# Side-chain swaps in an antibody against XF_1725

The target is the putative tautomerase XF_1725 from Pseudomonadota.

Target sequence (residues unprefixed): MPHVVVKMFPGPSEDKKRALADRITEALIESIGSANESVSVAIQEVPSTRWMADVYRPDIEPNMSKLYKRPGYKPF

Starting antibody Fv (heavy chain H:, light chain L:, each numbered sequentially): VH: EVQLVESGGGLVQPGGSLRLSCAASGFTFSEHLMNWVRQAPGKGLEWVSWITATGDITYYADSVKGRFTISRDNAKNSLSLQMNSLRDEDTAVYYCARLFTLSKRRGGGVWGQGTTVTVSS VL: DIQMTQSPSSVSASVGDRVTITCRASQGISYVLAWYQQKPGKAPKFLIYAASRLASGVPSRFSGSGSGTDFTLTISSLQPEDFATYYCLQQYANAWTFGGGTKVEIK

Computed backbone of the complex, before any changes:
């Protein structure tokens, strides 16, 4: 049962966020055979002033070697 | 242009076997979940099976489970359906199809023209 | 398996009429429903995805609505080329299910 959490800066409209969730769901179904009913997608908007404290330090930096796709940016 | 072309249909006796093939062109076949759908004479559409983009996960309708095997060869852009232990009720036009989409960017459904399977003694 | 009950099974209508077709799912399927059009002797054609979104090249007289269990396809002003059988398809569960079809006949 895939659960996806997207953490991003605020900005995209509600329509764009719904479209993003649909595309993520489709990718899971086509790639790993998940049923639509088994997939959940959350989108968490994190202010840019909180990105380092709430996302980069706890989630990205300690897991850098395990990431399937690494960021191209450095801490700011 | 996106094309799906089925082949391998024919007349077969009950209990027999047949292998259908589908040649895909005009899109990146290896990125898409693929399907077989059938339509018995004068009847509605019946979904038969899907296979994931990489080919390692499959799902079947209960009516064909254990008798049919879906497979794909991404190097050859081909989809296959091995049909064993055929029954009269398997008589249908069989379509190769790209059916799943939640977004406009993936182009939606694409169907072949179908290949006819007749199971008769 | 999720059963899709499509109604009516057939309808006769005149050019210019509003035609409404329904699909009912045996359990909630969110908005994960597609509509297909099939003309005699031809492969089906994709009309609507995600319950309400028009596929590329589909005329604006077609519209879809609904979520959960009850879904509707509407043709706002029937044209001669709309004579066909229409199918809904749920793609919410692993086993996908078509509705039984609705044949639209032009008087």
């Amino acid at each position: 049962m895939p659960h996806v959490v997207v953490k991003m800066f605020p900005g995209p409209s509600e329509d764009k966020k719904r479209a993003l969730a649909d595309r993520i769901t489709e990718a899971l179904i086509e790639s790993i055979g998940s049923a639509n009913e088994s997939v959940s997608v959350a989108i968490q908007e994190v202010p840019s002033t909180r990105w380092m404290a709430d996302v980069y330090r706890p989630d990205i930096e300690p897991n850098m070697s395990k990431l399937y796709k690494r960021p191209g940016y450095k801490p700011f | 242009e996106v094309q799906l072309v089925e082949s391998g249909g024919g007349l077969v006796q009950p209990g027999g076997s047949l292998r259908l093939s589908c040649a895909a062109s005009g899109f990146t076949f290896s990125e898409h979940l693929m399907n077989w759908v059938r339509q018995a004479p004068g009847k509605g559409l019946e979904w038969v099976s899907w296979i994931t983009a990489t080919g390692d996960i499959t799902y079947y309708a209960d009516s064909v489970k254990g008798r049919f095997t879906i497979s794909r060869d991404n190097a050859k852009n081909s989809l296959s359906l091995q049909m064993n232990s055929l029954r009269d009720e398997d008589t249908a036009v069989y379509y190769c199809a790209r059916l799943f989409t939640l977004s406009k960017r993936r182009g939606g459904g694409v169907w072949g023209q179908g290949t006819t399977v007749t199971v008769s003694s | 398996d999720i059963q899709m009950t499509q109604s009516p099974s057939s309808v006769s209508a005149s050019v210019g009429d509003r035609v409404t077709i329904t699909c009912r799912a045996s359990q909630g399927i969110s908005y994960v429903l597609a509509w297909y059009q099939q003309k005699p002797g031809k492969a089906p054609k994709f009309l609507i995805y995600a319950a309400s979104r028009l596929a590329s090249g589909v005329p604006s007289r077609f519209s879809g609505s609904g979520s959960g269990t009850d879904f509707t396809l509407t043709i706002s002003s029937l044209q001669p080329e709309d004579f066909a059988t229409y199918y809904c398809l749920q793609q919410y569960a692993n086993a996908w299910t078509f509705g039984g079809g609705t044949k639209v006949e032009i008087k």

All structures and binding effects here are a model's presumably reasonable guesses, not measurements.

## The third loops and CDR-H2

H:Ser103 hydrogen-bonds to the target's Glu26, and L:Asn94 rests against Ala35. Is a candidate with H:Ser103Lys and L:Asn94Arg a poorer binder than the start?

Result: No, it is predicted to bind better, and both swaps carry forward. The arginine hydrogen-bonds to the Gly33 backbone, while the lysine gives up Glu26 and only grazes Arg23. The new bond may outweigh the lost one, though neither swap is tested alone.

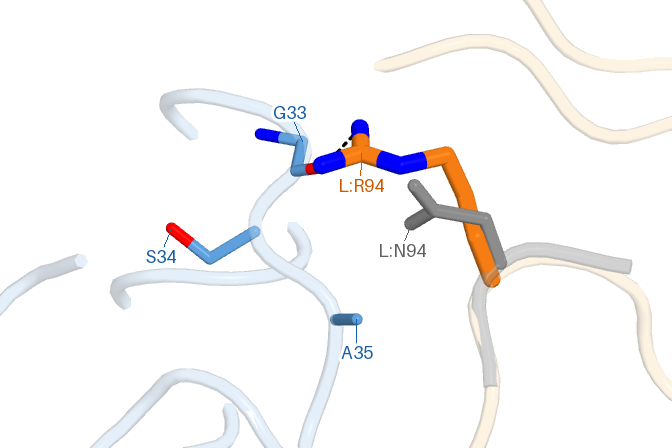
L:Asn94Arg, with the old side chain gray, the new one orange, and target residues Gly33, Ser34 and Ala35 blue. Dashes in these pictures mark polar contacts in a single prediction; the text goes by what most predictions agree on, which may be fewer bonds.

H:Ile57 touches Ile32 and Gly33, while L:Tyr92 lies against Asn36 and Glu37, bonding to both backbone to backbone. What is your verdict on H:Ile57Tyr with L:Tyr92Glu: help, hindrance or neither?

Result: A predicted hindrance relative to the best design so far. H:Tyr57 touches only Ile32. L:Glu92 keeps the backbone bonds and adds a hydrogen bond to Asn36, but its negative charge sits near Glu37, so repulsion may contribute.

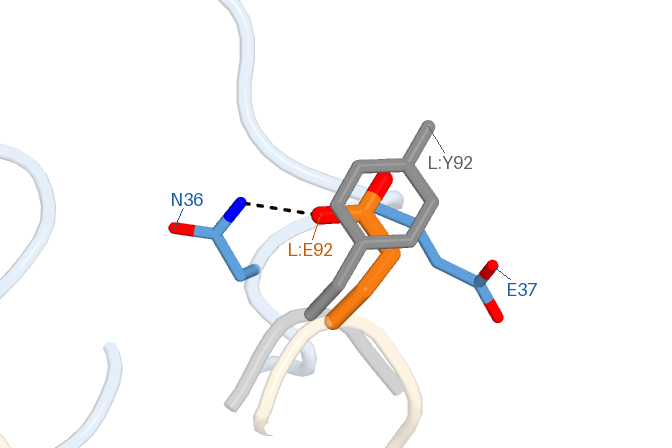
L:Tyr92Glu beside target residues Asn36 and Glu37.

H:Phe100 contacts Glu26, Ile29 and Glu30, and H:Lys103 skims Arg23. Would H:Phe100Leu with H:Lys103Ser count as affinity-maturing?

Result: Yes, predicted affinity rises, and both swaps are kept. Leucine covers the same helical patch, and the restored serine bonds to Glu26 through side chain and backbone. Those bonds, or an easier fit for the smaller leucine, could explain the gain.

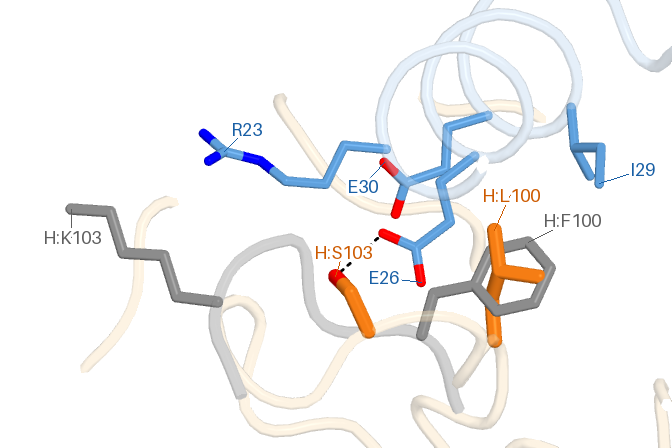
H:Phe100Leu and H:Lys103Ser with target residues Arg23, Glu26, Ile29 and Glu30.

H:Thr52 leans on Glu30, and L:Tyr92 still lies along Asn36 and Glu37. Do H:Thr52Ser and L:Tyr92Asn make a poorer binder than the best design so far?

Result: Yes, a poorer one in the model. Serine hardly reaches Glu30, asparagine offers hydrogen bonds without the ring's packing, and L:Arg94 loses its bond to Gly33. The smaller side chains probably bury less surface.

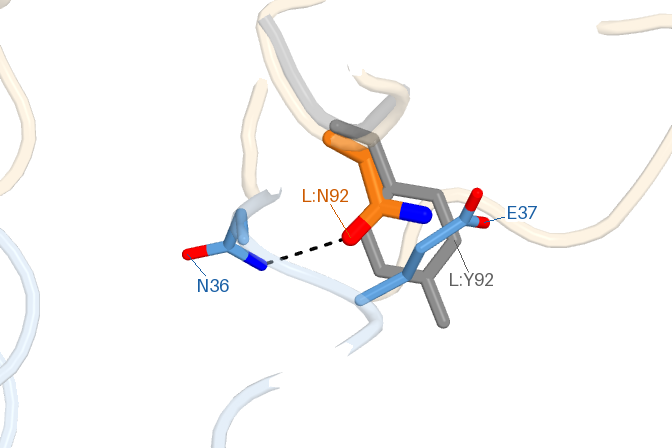
L:Tyr92Asn beside target residues Asn36 and Glu37.

H:Ala53 shares a backbone hydrogen bond with Glu30, while L:Arg94 bonds to Gly33 and touches Ala35. Do H:Ala53Pro and L:Arg94Asn help, hinder or do neither?

Result: They hinder predicted binding. Both bonds disappear, although contact with Glu30 and Ala35 remains, and H:Leu33 loses its packing against the helix. Proline has no backbone amide hydrogen to donate, and asparagine is probably too short to reach Gly33.

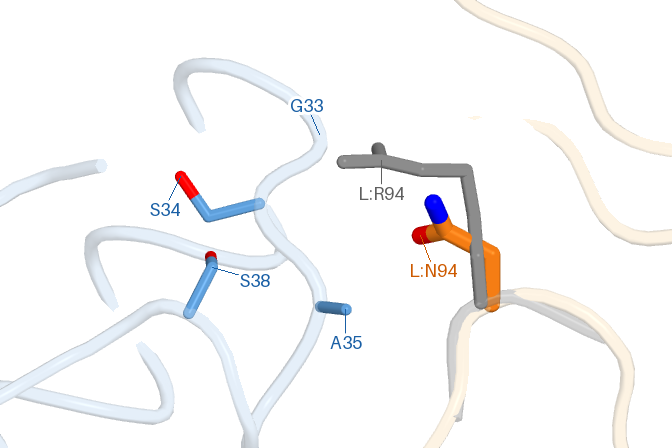
L:Arg94Asn with target residues Gly33, Ser34, Ala35 and Ser38.

## Along the target helix

H:Thr52 meets Glu30, and H:Leu102 sits against Thr25 and Glu26, with a backbone bond to the latter. Would H:Thr52Ile with H:Leu102Ile mature affinity?

Result: No, computed affinity stays about flat, and neither swap is kept. H:Ile52 adds contact with Ile32, while H:Ile102 keeps both neighbours but loses the bond. A gain and a loss may be cancelling.

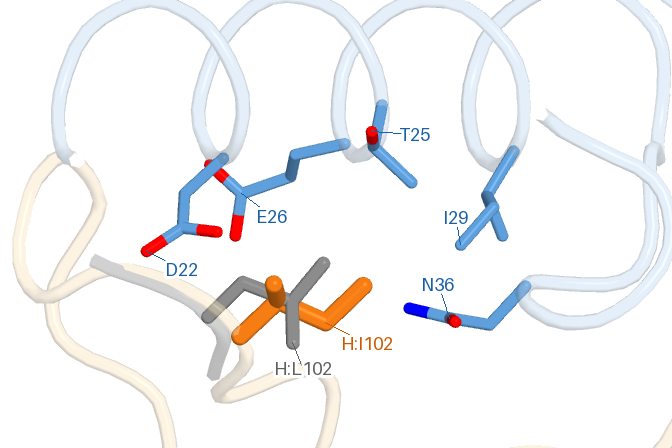
H:Leu102Ile with target residues Asp22, Thr25, Glu26, Ile29 and Asn36.

H:Leu33 nestles against Ile29 and Glu30, and H:Arg106 forms salt bridges with Glu26 and Glu30. Is the candidate with H:Leu33Tyr and H:Arg106Lys a poorer binder?

Result: Yes, it is predicted to be far poorer. Tyrosine touches the same residues as leucine, but lysine makes no lasting contact. Lysine keeps the charge without arginine's broad hydrogen-bonding tip, so the lost bridges are a likely cause, though tyrosine's bulk may also matter.

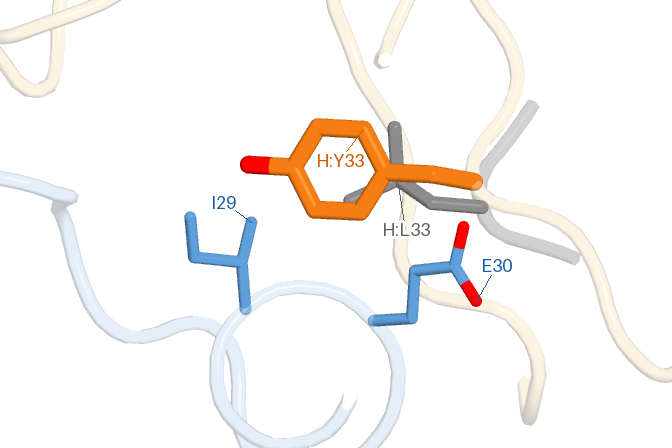
H:Leu33Tyr beside target residues Ile29 and Glu30.

H:Thr52 touches Glu30, and H:Ala53 bonds to that residue's backbone. How would you judge H:Thr52Val with H:Ala53Ile: help, hindrance or neither?

Result: A predicted help, and this becomes the best design so far. Valine holds the Glu30 contact, while isoleucine preserves the backbone bond and settles against Glu30 and Ser31. More nonpolar surface probably fits this end of the helix more snugly.

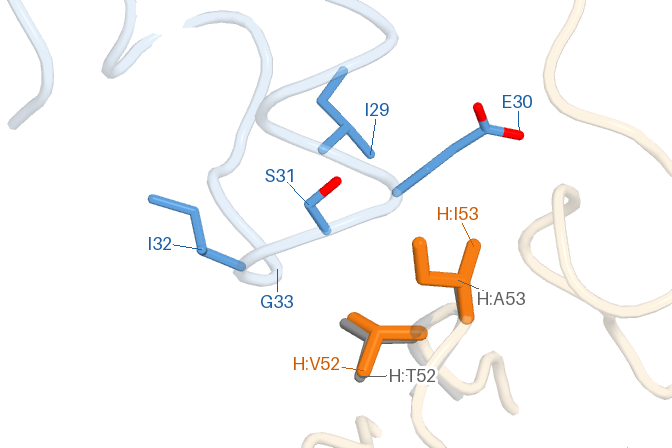
H:Thr52Val and H:Ala53Ile with target residues Ile29 through Gly33.

H:Leu33 contacts Ile29 and Glu30, and H:Leu102 spans Asp22, Thr25 and Glu26. Their backbones bond to Glu30 and Glu26, respectively. Would H:Leu33Ile with H:Leu102Ile be affinity-maturing?

Result: No, it erodes modelled affinity. H:Ile33 touches only Glu30, H:Ile102 only Glu26, and both bonds go, although H:Trp50 and H:Tyr59 gain contacts. Isoleucine branches closer to the backbone than leucine, a shape that may fit less well here. H:Leu102Ile appeared earlier in a neutral pair, which casts suspicion on H:Leu33Ile without isolating it.

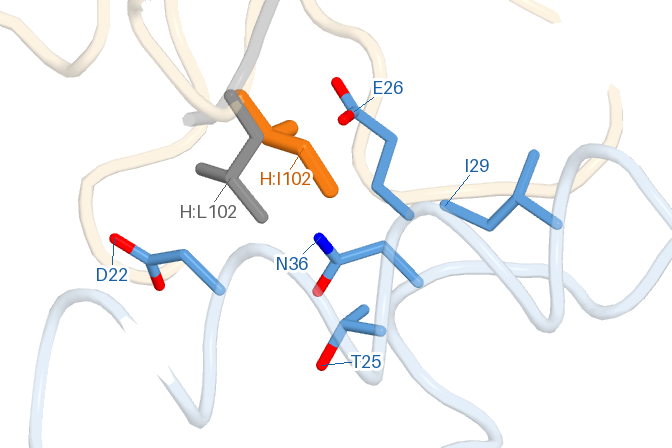
H:Leu102Ile among target residues Asp22, Thr25, Glu26, Ile29 and Asn36.

H:Leu33 holds Ile29 and Glu30, while L:Tyr31 lies against Arg18 and Asp22 and hydrogen-bonds to Asp22. Do H:Leu33Lys and L:Tyr31Trp give a poorer binder?

Result: Yes, weaker binding is predicted. Lysine preserves leucine's contacts, but tryptophan merely brushes Asp22. H:Leu102 and H:Ser103 also slip from Asp22, and H:Arg105 nears the like-charged Arg23, although H:Arg106 gains a salt bridge to Glu30. Losing tyrosine's hydroxyl plausibly loosens this region.

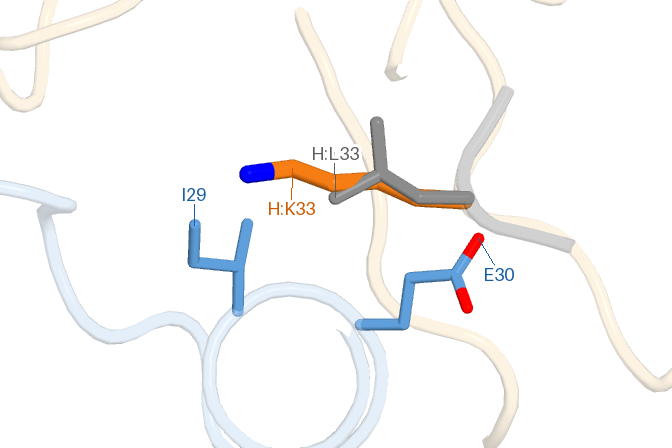
H:Leu33Lys beside target residues Ile29 and Glu30.

H:Val52 rests on Glu30, and H:Leu102 covers Asp22, Thr25 and Glu26. Your verdict on H:Val52Thr with H:Leu102Asn: help, hindrance or neither?

Result: A hindrance, by prediction. Threonine still meets Glu30, but asparagine only skims Asp22, Glu26 and Asn36, and the backbone bonds from H:102 and H:Ser103 to Glu26 vanish. The contacts suggest that a small polar group cannot replace leucine's packing.

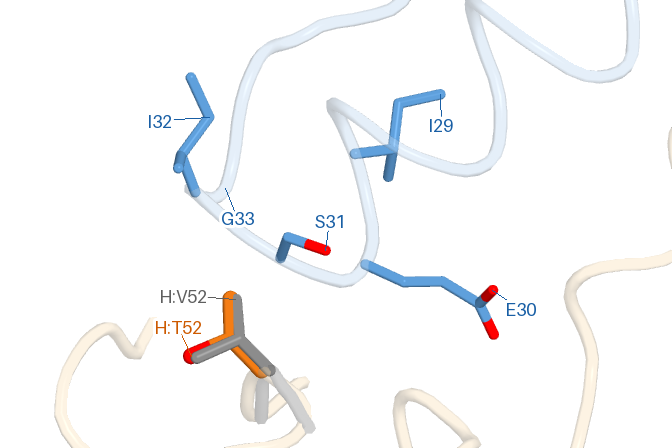
H:Val52Thr with target residues Ile29 through Gly33.

## Around CDR-L3 and the helix ends

H:Ile53 touches Glu30 and Ser31, and L:Tyr92 flanks Asn36 and Glu37. Would H:Ile53Arg with L:Tyr92Lys mature affinity?

Result: No, expected affinity falls. Arginine keeps isoleucine's contacts, and lysine retains the backbone bonds but no longer lies against Asn36. Neither forms a salt bridge with its neighbouring glutamate, so the new charges may shed water for little return.

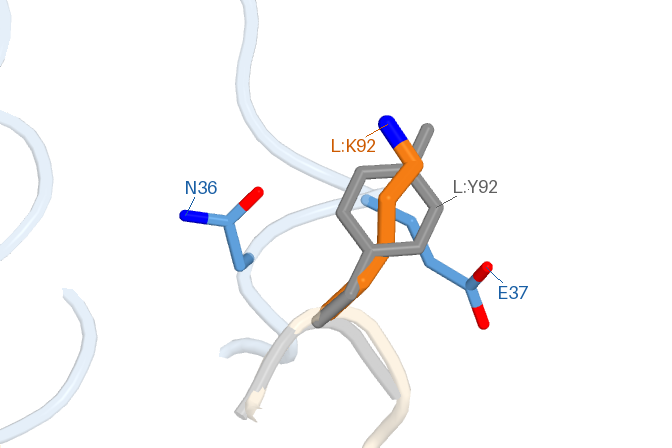
L:Tyr92Lys beside target residues Asn36 and Glu37.

L:Arg53 sits near the similarly charged Arg18, and L:Arg94 bonds to the Gly33 backbone. Is the candidate with L:Arg53Lys and L:Arg94Gln a poorer binder?

Result: No, it is predicted to be about equivalent, and the best design so far stands. Lysine has no persistent target contact, while glutamine bonds to the backbones of Gly33 and Ala35. H:Ser103 loses some packing. Glutamine can apparently stand in for arginine as a hydrogen-bond donor.

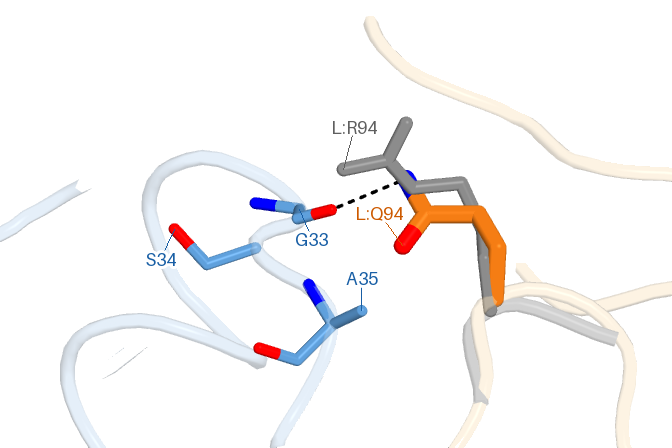
L:Arg94Gln with target residues Gly33, Ser34 and Ala35.

H:Thr101 only grazes Glu26, and L:Ala93 scarcely reaches Ala35 and Glu37. Are H:Thr101Ser and L:Ala93Thr a help, a hindrance or neither?

Result: Neither, really, in the model, and they are not kept. The new side chains remain just as peripheral, which probably explains the indifference.

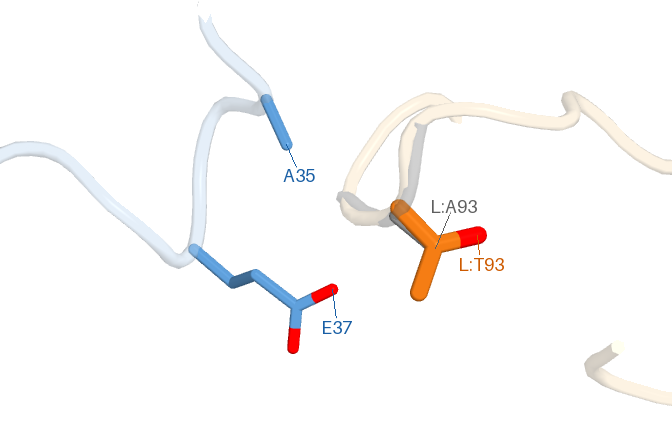
L:Ala93Thr beside target residues Ala35 and Glu37.

H:Ile53 fits against Glu30 and Ser31, and L:Tyr92 against Asn36 and Glu37. Would you call H:Ile53His with L:Tyr92Trp affinity-maturing?

Result: No, predicted affinity erodes. Histidine gains a hydrogen bond to Ser31, and tryptophan keeps tyrosine's contacts while adding a bond to Glu37. However, histidine no longer presses against Glu30, and H:Leu33 loses its backbone bond there. The looser hold on Glu30 may outweigh the added bonds.

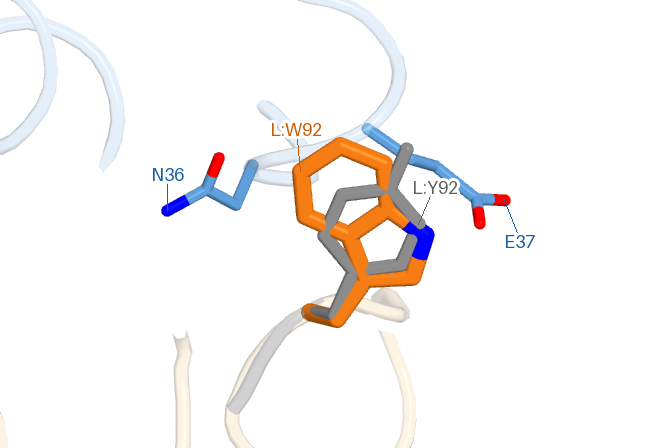
L:Tyr92Trp beside target residues Asn36 and Glu37.

## The whole interface

The best design overall carries H:Thr52Val, H:Ala53Ile, H:Phe100Leu and L:Asn94Arg. It is predicted to bind far better than the start, with moderate confidence in the modelled interface.

Its sequence: VH: EVQLVESGGGLVQPGGSLRLSCAASGFTFSEHLMNWVRQAPGKGLEWVSWIVITGDITYYADSVKGRFTISRDNAKNSLSLQMNSLRDEDTAVYYCARLLTLSKRRGGGVWGQGTTVTVSS VL: DIQMTQSPSSVSASVGDRVTITCRASQGISYVLAWYQQKPGKAPKFLIYAASRLASGVPSRFSGSGSGTDFTLTISSLQPEDFATYYCLQQYARAWTFGGGTKVEIK

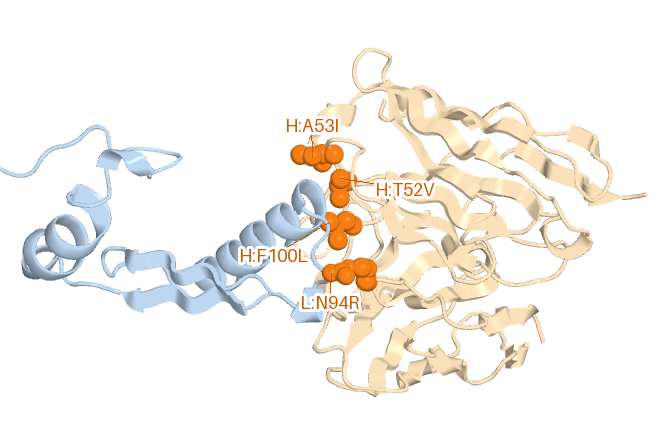
The final complex, with the target pale blue, the binder pale orange and side chains that differ from the start as orange spheres.

What does this target want from a binder? Because the swaps come in pairs, preferences at single positions are inferences. Along the helix from Asp22 to Ser31, the predictions favor aliphatic side chains despite the acidic surface: leucine at H:33, H:100 and H:102, valine at H:52 and isoleucine at H:53. Hydrogen bonds complete the fit, from H:Ser103 to Glu26, from L:Tyr31 to Asp22, and from the heavy-chain backbone to Glu26 and Glu30. Beyond that helix, the predictions favor tyrosine at L:92 against Asn36 and Glu37, and a long donor at L:94, arginine or glutamine, to reach Gly33.

They argue against proline at H:53, a small polar residue at H:102, and charged or small residues at L:92. Replacing H:Leu33 and H:Arg106 together gives the largest predicted loss, so both are best retained, even though the arginine's salt bridges are not a steady feature of the final model.